# Reading the interface of a minibinder against a Dps-family protein

The starting design is a 65-residue minibinder that lays its first helix across a mostly helical surface of a DNA-binding ferritin-like protein (Dps family) from Leifsonia shinshuensis.

Target sequence: MPSTNPHAAKHGRLPEPYDTTMRAVLRYVTKTGPSDDARRLRMVDDLADLFAQAAADRTPIHRLLGDPVEFADDFKANYGAESRIVREQRRLVSAVAAVASEEREAAGTPPG

Starting design: SESKRLSAYLLLRVNYKRLREEVAEAVASGELTPEQAEEEIEAFKEEAREEKGFTDEEVDALDAA

The predicted pose of the binder on its target:
Amino acid sequence: MPSTNPHAAKHGRLPEPYDTTMRAVLRYVTKTGPSDDARRLRMVDDLADLFAQAAADRTPIHRLLGDPVEFADDFKANYGAESRIVREQRRLVSAVAAVASEEREAAGTPPG
Amino acid sequence: SESKRLSAYLLLRVNYKRLREEVAEAVASGELTPEQAEEEIEAFKEEAREEKGFTDEEVDALDAA
Repeated sequence: MPSTNPHAAKHGRLPEPYDTTMRAVLRYVTKTGPSDDARRLRMVDDLADLFAQAAADRTPIHRLLGDPVEFADDFKANYGAESRIVREQRRLVSAVAAVASEEREAAGTPPG
Repeated sequence: SESKRLSAYLLLRVNYKRLREEVAEAVASGELTPEQAEEEIEAFKEEAREEKGFTDEEVDALDAA
């Protein structure tokens, strides 16, 4: 029943304990992480590749993770910076649109 | 912590491998020249040093993987 795991589609099933661990981290970061489909898909792919590399290197799970929640949050944060950029881009677009609407931009007076 | 550096470095290796595959495909397709591909690789390595704090030794080791 491993049929819907994106990692299984890309790398085949990882050996234990990497597969079980990856699925637990994957569940956590997808439920708490970015909602943007493109960033979420990249995050999922990167997580799968990270665990595949750890399995190939035989990196012990406890060394890889340390505290599992800290690991997952640190990993997830790599994708929040891109979320932050998108948010700031939207703020810029909105600010310019608001200024253009006010028409007073030519006078340079109201934004302060 | 040692776990945070280890996992960050494994992620760096993952991203580097993907970058190498992508630039090789782009050179083969003519989207990039070999010189442009090298610039992309060097930009990645420079970011790893300056933004992510990896040592020269750690960055040089990416090519051994």

At one end of that helix, binder Ser3 hydrogen-bonds to the backbone of target Arg63 and Gly66, while binder Lys4 forms a salt bridge with target Asp74. In the middle, binder Leu6, Ser7, Leu10, Leu11 and Val14 cover a patch that includes target Leu50, Ala54, Thr59, Phe71 and Phe75. Binder Arg13 pairs with target Asp57, and binder Arg18 with target Asp46 and Asp49.

All structures and binding changes here come from computation, not from experiment. Mutations are always in the binder, and each mutant is built on and compared with the working design, the best one so far.

## 1. What does S3I/S7R do?

Prediction: The mutant scores far below the starting design. Binder Ser3 had bonded to the target backbone and Ser7 had rested against target Phe71, but the mutant cannot be placed reliably. Larger side chains may crowd this end of the helix, though the two effects cannot be separated here.

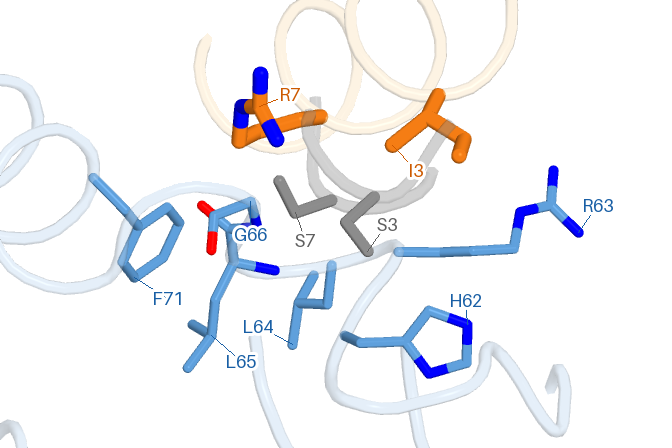
S3I and S7R near target Arg63, Gly66 and Phe71, with old side chains in gray, new ones in orange and target residues in blue. In every panel, a dashed line is a polar contact in that particular model; the text follows the consensus of the predictions, so the two can differ.

## 2. How does K4N/N15K fare?

Prediction: Predicted binding is reduced. Binder Lys4 lay against target Glu70 and paired with Asp74, whereas the shorter, neutral Asn4 only grazes them. Binder Lys15, like the asparagine before it, makes little contact. A plausible reading is that a salt bridge is given up with little in return.

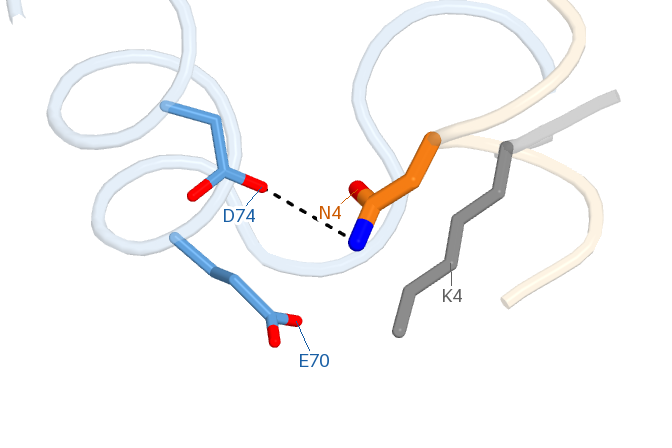
K4N beside target Glu70 and Asp74.

## 3. What follows from L6D?

Prediction: This mutation is expected to hurt. Binder Leu6 rested on target Thr59 and Arg63, and Asp6 instead forms a salt bridge with that arginine. Neighbouring residues gain some packing, but binder Ser3 loses its bond to target Gly66. The charge pair probably does not repay the loss of that bond and of leucine's nonpolar cover.

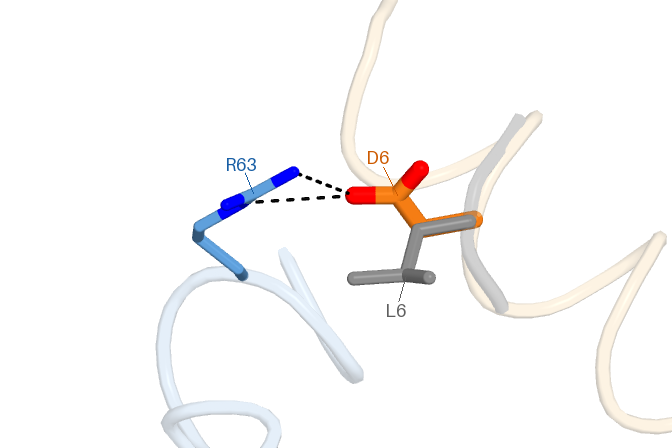
L6D beside target Arg63, with the old binder laid onto the new pose.

## 4. Does L10M/R18N help or hurt?

Prediction: The mutant is a much poorer predicted binder. Binder Leu10 had touched target Ala54, and binder Arg18 had paired with target Asp46 and Asp49. No trustworthy arrangement emerges for the mutant. Removing a positive charge from an acidic patch is a possible cause, but the methionine may contribute too.

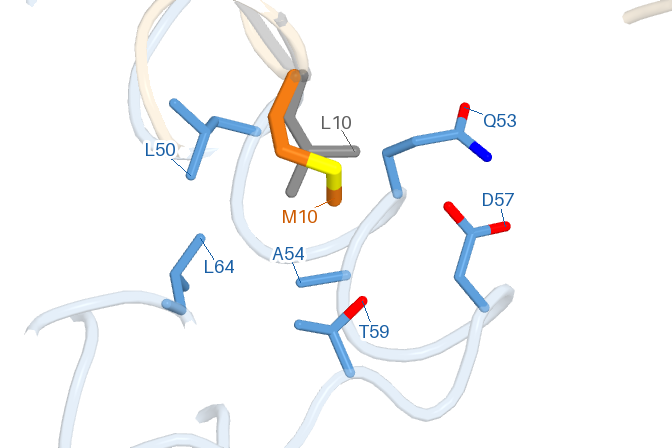
L10M among target Leu50, Ala54 and Leu64, with the mutant laid onto the earlier design's pose.

## 5. What happens with K4Q/V14A?

Prediction: Predicted binding is greatly reduced. The model finds no dependable placement, so only the old contacts offer clues. Glutamine lacks the charge that paired binder Lys4 with target Asp74, and alanine offers less surface than binder Val14 laid against target Asp49 and Leu50. Either loss could matter.

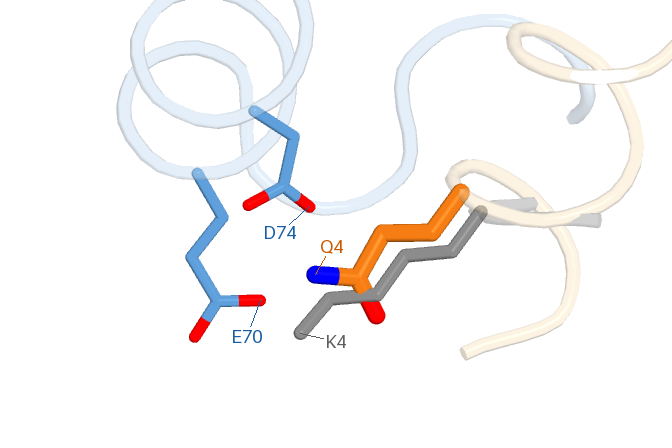
K4Q near target Glu70 and Asp74, with the mutant laid onto the earlier design's pose.

## 6. What does N15Y do?

Prediction: The modelled interface improves. Binder Asn15 scarcely reached target Asp46, whereas Tyr15 hydrogen-bonds to target Tyr79. Binder Arg13 also gains a bond to target Gln53, although binder Leu11 loses some packing. The longer side chain seems to span a gap that asparagine could not. N15Y is carried forward into the working design.

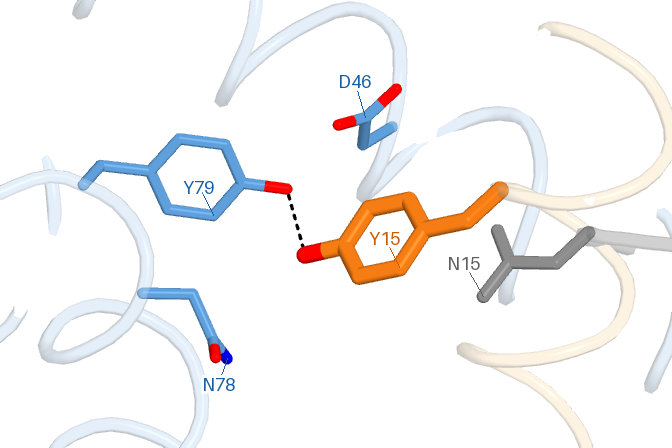
N15Y with target Asp46, Asn78 and Tyr79.

## 7. How does S3Y/K4Y compare?

Prediction: It scores far below the working design. Binder Tyr3 lies against target His62, Arg63 and Gly66 without serine's backbone hydrogen bonds. Binder Lys4, which pairs with target Glu70 in the working design, becomes a tyrosine that only brushes target Asp74. Aromatic bulk appears a poor substitute for these polar links.

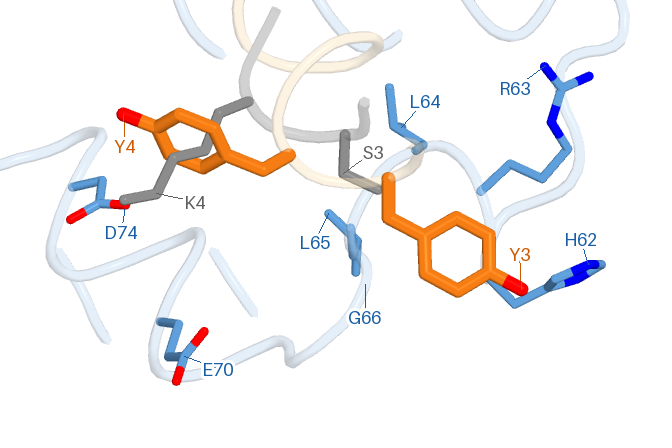
S3Y and K4Y near target His62, Arg63, Gly66, Glu70 and Asp74.

## 8. What is the effect of S3I/V14I?

Prediction: The modelled interface deteriorates sharply. Binder Ile3 touches target Arg63 but loses the backbone bonds. Binder Ile14 retains valine's contact with target Asp49 and Leu50, though not Asp46. Binder Arg13 also lets go of target Gln53 and Asp57, so the cost may be spread along the helix.

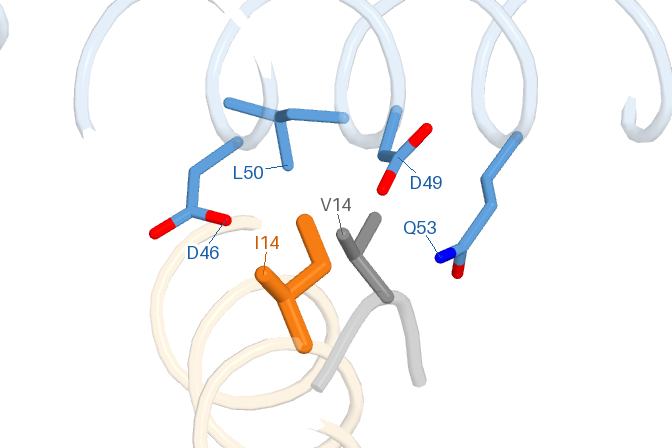
V14I among target Asp46, Asp49, Leu50 and Gln53.

## 9. Does R13K/R18E help or hurt?

Prediction: The pair is expected to hurt. Binder Lys13 keeps the salt bridge to target Asp57 but drops the hydrogen bond to Gln53. Binder Arg18 had paired with target Asp46, while Glu18 puts a negative charge beside target Asp46 and Asp49. Repulsion is a likely contributor, though it is not tested alone.

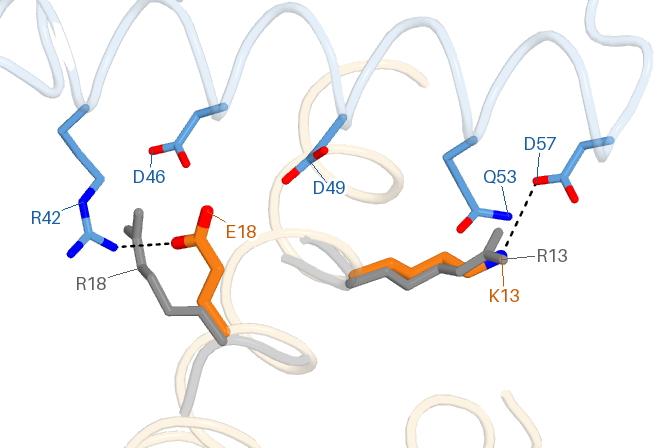
R13K and R18E with target Arg42, Asp46, Asp49, Gln53 and Asp57.

## 10. What comes of S7R/E51S?

Prediction: Predicted binding falls steeply. Binder Arg7 keeps serine's contact with target Phe71, bonds to the target Leu65 backbone and pairs with target Asp74. However, binder Ser3 loses its bond to target Gly66, and position 51, on the binder's second helix, no longer meets target Arg90. These losses may outweigh the gains, but the contacts do not clearly explain so large a drop.

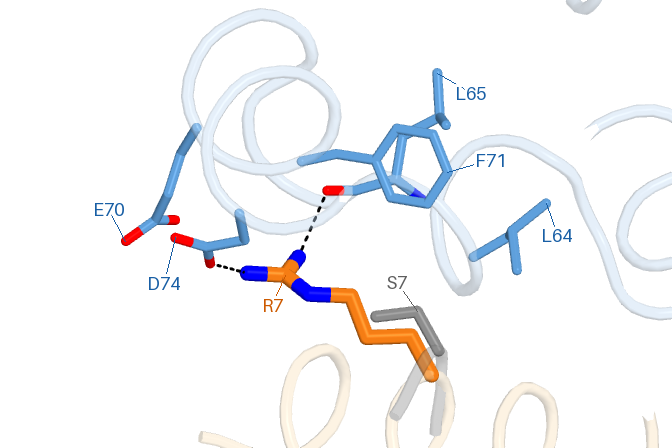
S7R near target Leu65, Phe71 and Asp74.

## 11. How does K4Y/V14T fare?

Prediction: This is a far poorer predicted binder. Binder Tyr4 gives up lysine's salt bridge to target Glu70. Binder Thr14 hydrogen-bonds to target Asp49 and Gln53 but loses valine's contact with Leu50, and binder Arg13 parts from target Asp57. The new hydrogen bonds apparently cannot replace the lost charge pairs and nonpolar packing.

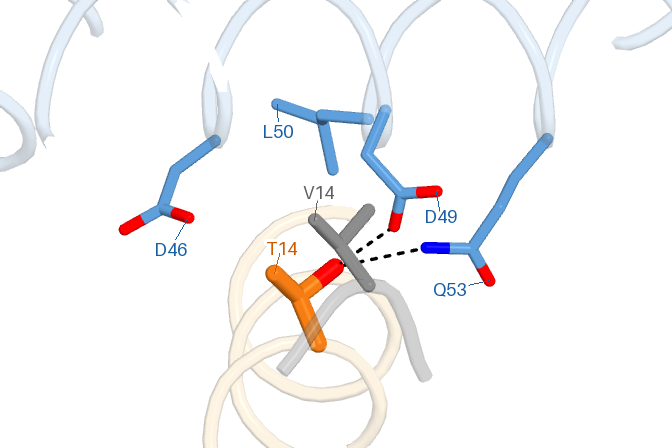
V14T among target Asp46, Asp49, Leu50 and Gln53.

## 12. What does E2V/L6F do?

Prediction: Together these mutations are expected to hurt badly. Binder Glu2 had a salt bridge with target Arg63, while Val2 makes no lasting contact. Binder Phe6 keeps leucine's contact with target Arg63 and adds Thr59. The links from binder Ser3 to target Gly66 and from binder Arg13 to target Asp57 disappear, suggesting a less well seated helix.

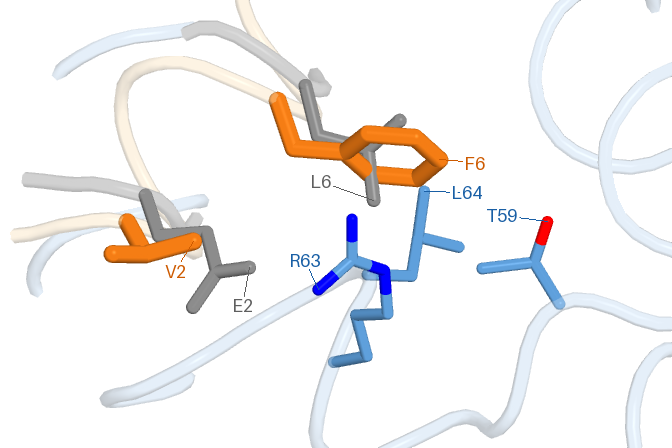
E2V and L6F beside target Thr59, Arg63 and Leu64.

## 13. What happens with L11F/E51K?

Prediction: The modelled interface deteriorates greatly. Binder Phe11 extends leucine's contact with target Phe75 to Leu50 and Phe71. Binder Lys51 loses glutamate's contact with target Arg90, plausibly through charge repulsion, and binder Ser3 loses its bond to target Gly66. The charge reversal, the larger ring or both could be responsible.

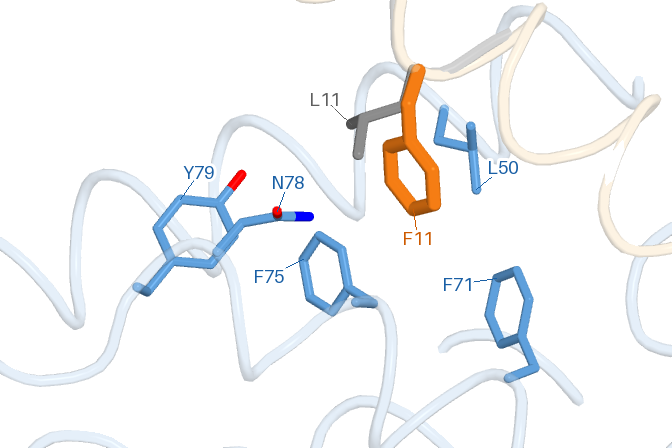
L11F among target Leu50, Phe71, Phe75, Asn78 and Tyr79.

## 14. What does S3I do on its own?

Prediction: The single mutant scores far below the working design. Where binder Ser3 hydrogen-bonded to the backbone of target Arg63 and Gly66, Ile3 makes only glancing contact. A small hydroxyl side chain probably suits this spot, where a target helix ends and can expose backbone groups. S3I could therefore explain much of the loss in mutants 1 and 8, without clearing its partners.

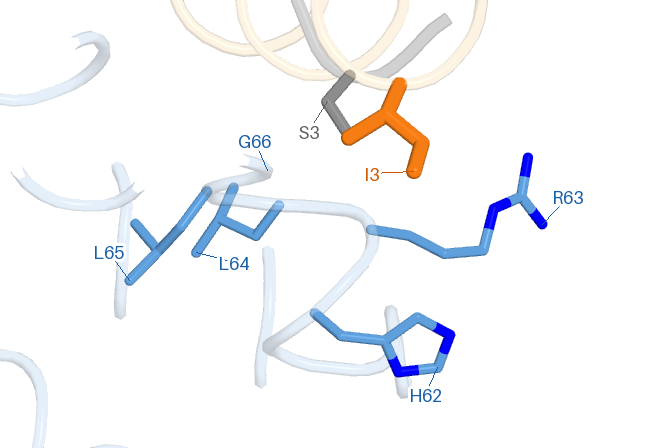
S3I beside the target stretch from His62 to Gly66.

## 15. How does S3P compare?

Prediction: Predicted binding is reduced. Binder Pro3 rests on target Gly66 but makes none of serine's hydrogen bonds. The penalty is smaller than for isoleucine, perhaps because proline is compact and is often tolerated near the start of a helix.

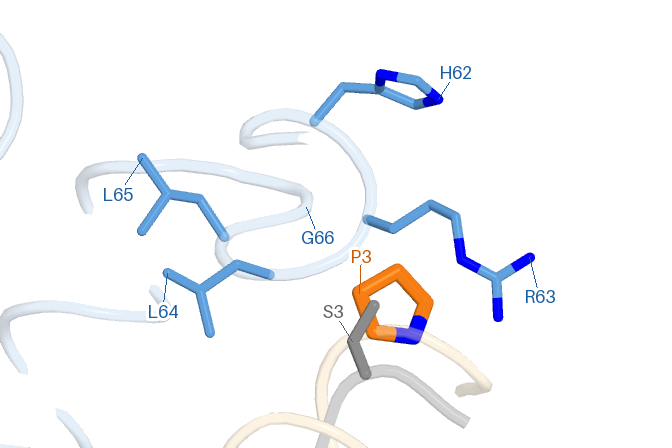
S3P beside the target stretch from His62 to Gly66.

## 16. What is the effect of K4R/L10Y?

Prediction: The mutant is a better predicted binder. Binder Leu10 touched target Leu50 and Ala54. Tyr10 keeps these, spreads onto target Gln53, Asp57, Thr59 and Leu64, and hydrogen-bonds to Asp57 and Thr59. A ring with a polar tip seems well matched to this partly nonpolar, partly polar site.

Binder Arg4 stays positive and pairs with target Asp74 instead of Glu70, while binder Lys17 gains a salt bridge to target Asp49. Neither mutation is tested alone, so the credit belongs to the pair. Both join N15Y in the working design.

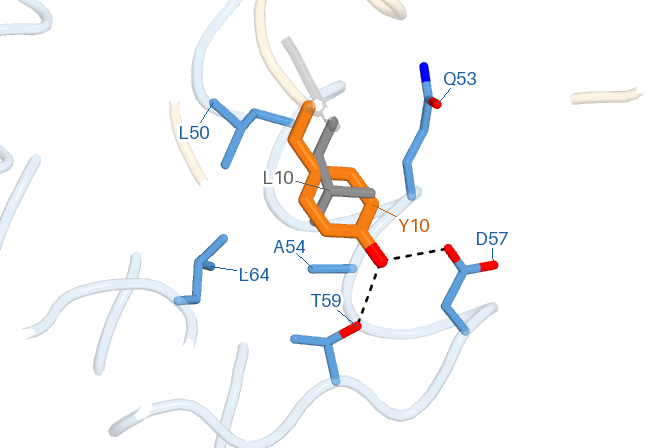
L10Y among target Leu50, Gln53, Ala54, Asp57, Thr59 and Leu64.

## 17. Does Y10W help or hurt?

Prediction: It is expected to hurt severely. Binder Trp10 still covers target Leu50, Gln53, Ala54 and Asp57, but loses tyrosine's hydrogen bonds and its contact with target Thr59 and Leu64. Binder Arg13 also loses its salt bridge to target Asp57. The site appears to favor tyrosine's shape and hydroxyl over sheer aromatic size.

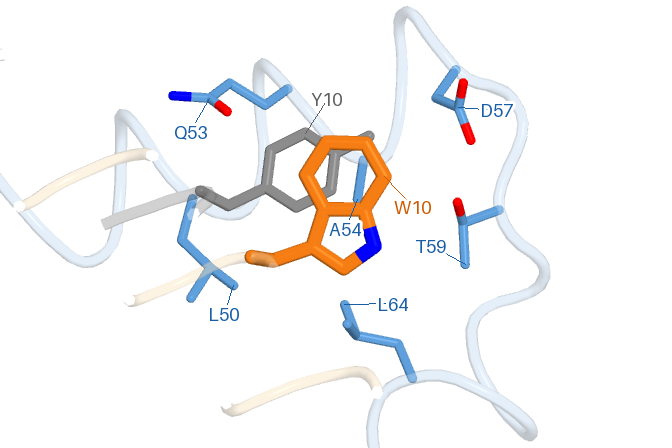
Y10W among target Leu50, Gln53, Ala54, Asp57, Thr59 and Leu64.

## 18. What follows from V14L/Y15Q?

Prediction: Predicted binding is much reduced. Binder Leu14 touches target Asp46 but loses valine's hold on Asp49 and Leu50. Binder Gln15 bonds to target Asn78 in place of Tyr79. The binder shifts as a whole and its Ser3 loses the backbone bonds, suggesting that changes at one end of the interface can unseat the other.

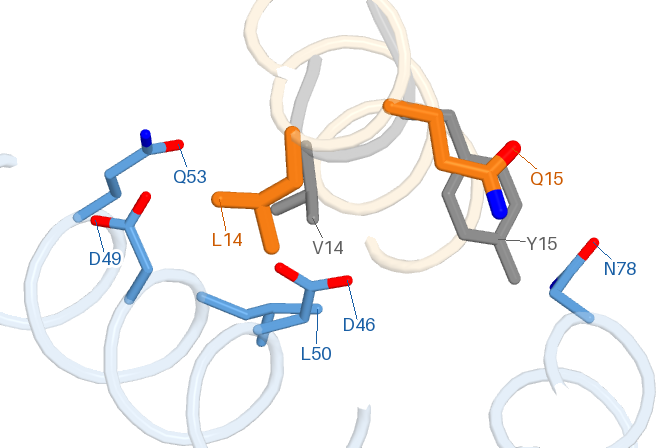
V14L and Y15Q near target Asp46, Asp49, Leu50 and Asn78, with the old binder laid onto the new pose.

## 19. How does S7R/Y10L fare?

Prediction: The mutant scores far below the working design. Of tyrosine's contacts, binder Leu10 keeps only target Leu50. Binder Arg7 stays against target Phe71, pairs with Glu70 and Asp74 and bonds to the Leu65 backbone, yet binder Ser3 loses target Gly66, as in mutant 10. Removing the tyrosine probably costs, and arginine may also disturb the start of the helix.

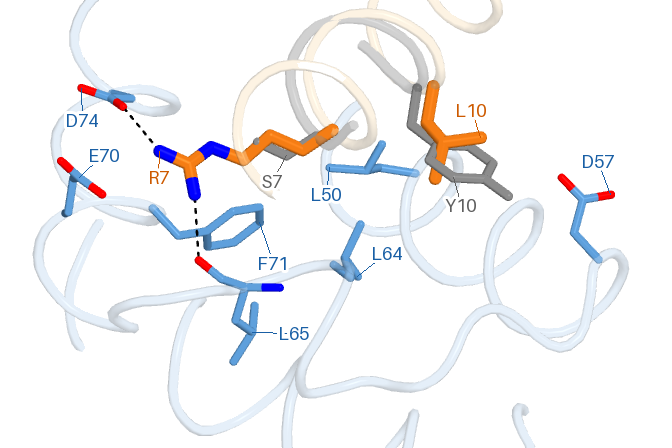
S7R and Y10L near target Leu50, Asp57, Leu65, Glu70, Phe71 and Asp74.

## The resulting design

The best design overall is mutant 16, which carries K4R/L10Y/N15Y relative to the start. It is a far better predicted binder than the starting design, and its interface is modelled with confidence.

Final design: SESRRLSAYYLLRVYYKRLREEVAEAVASGELTPEQAEEEIEAFKEEAREEKGFTDEEVDALDAA

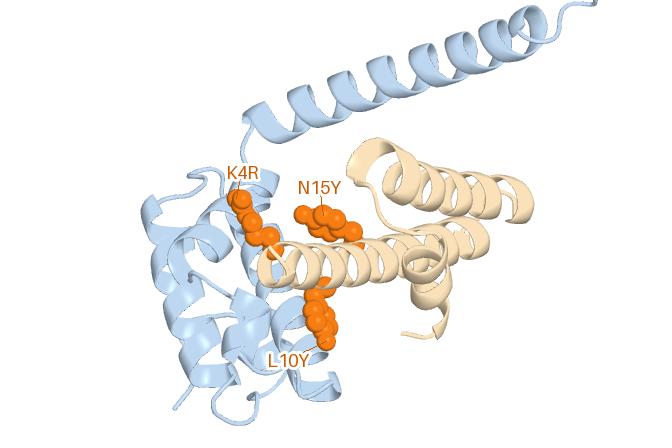
The whole final complex, with the target in pale blue, the binder in pale orange and the side chains of K4R, L10Y and N15Y as orange spheres.

## What this target wants from a binder

The predictions favor a helix with closely fitted side chains along its centre and polar links around them. Single mutations give the clearest evidence. They support serine at binder position 3 for bonding to the target backbone, and leucine over aspartate at 6. They also support tyrosine over tryptophan at 10, reaching target Asp57 and Thr59, and tyrosine over asparagine at 15, reaching target Tyr79.

The remaining preferences come from paired mutations and are less certain. Positive side chains at binder positions 4, 13 and 18 complement target Asp74, Asp57 and Asp46, respectively, and the untested binder Lys17 likewise meets target Asp49. Glutamates at binder positions 2 and 51 suit target Arg63 and Arg90. In the centre, the favored design keeps a small Ser7 and aliphatic Leu11 and Val14 against the target's Phe71, Phe75 and Leu50.

The predictions argue against bulk at binder positions 3 and 7, reshaping Val14, and removing or reversing the complementary charges. An added contact is no guarantee of better predicted binding, particularly when it comes with the loss of binder Ser3's backbone bonds or of the salt bridge from binder Arg13 to target Asp57.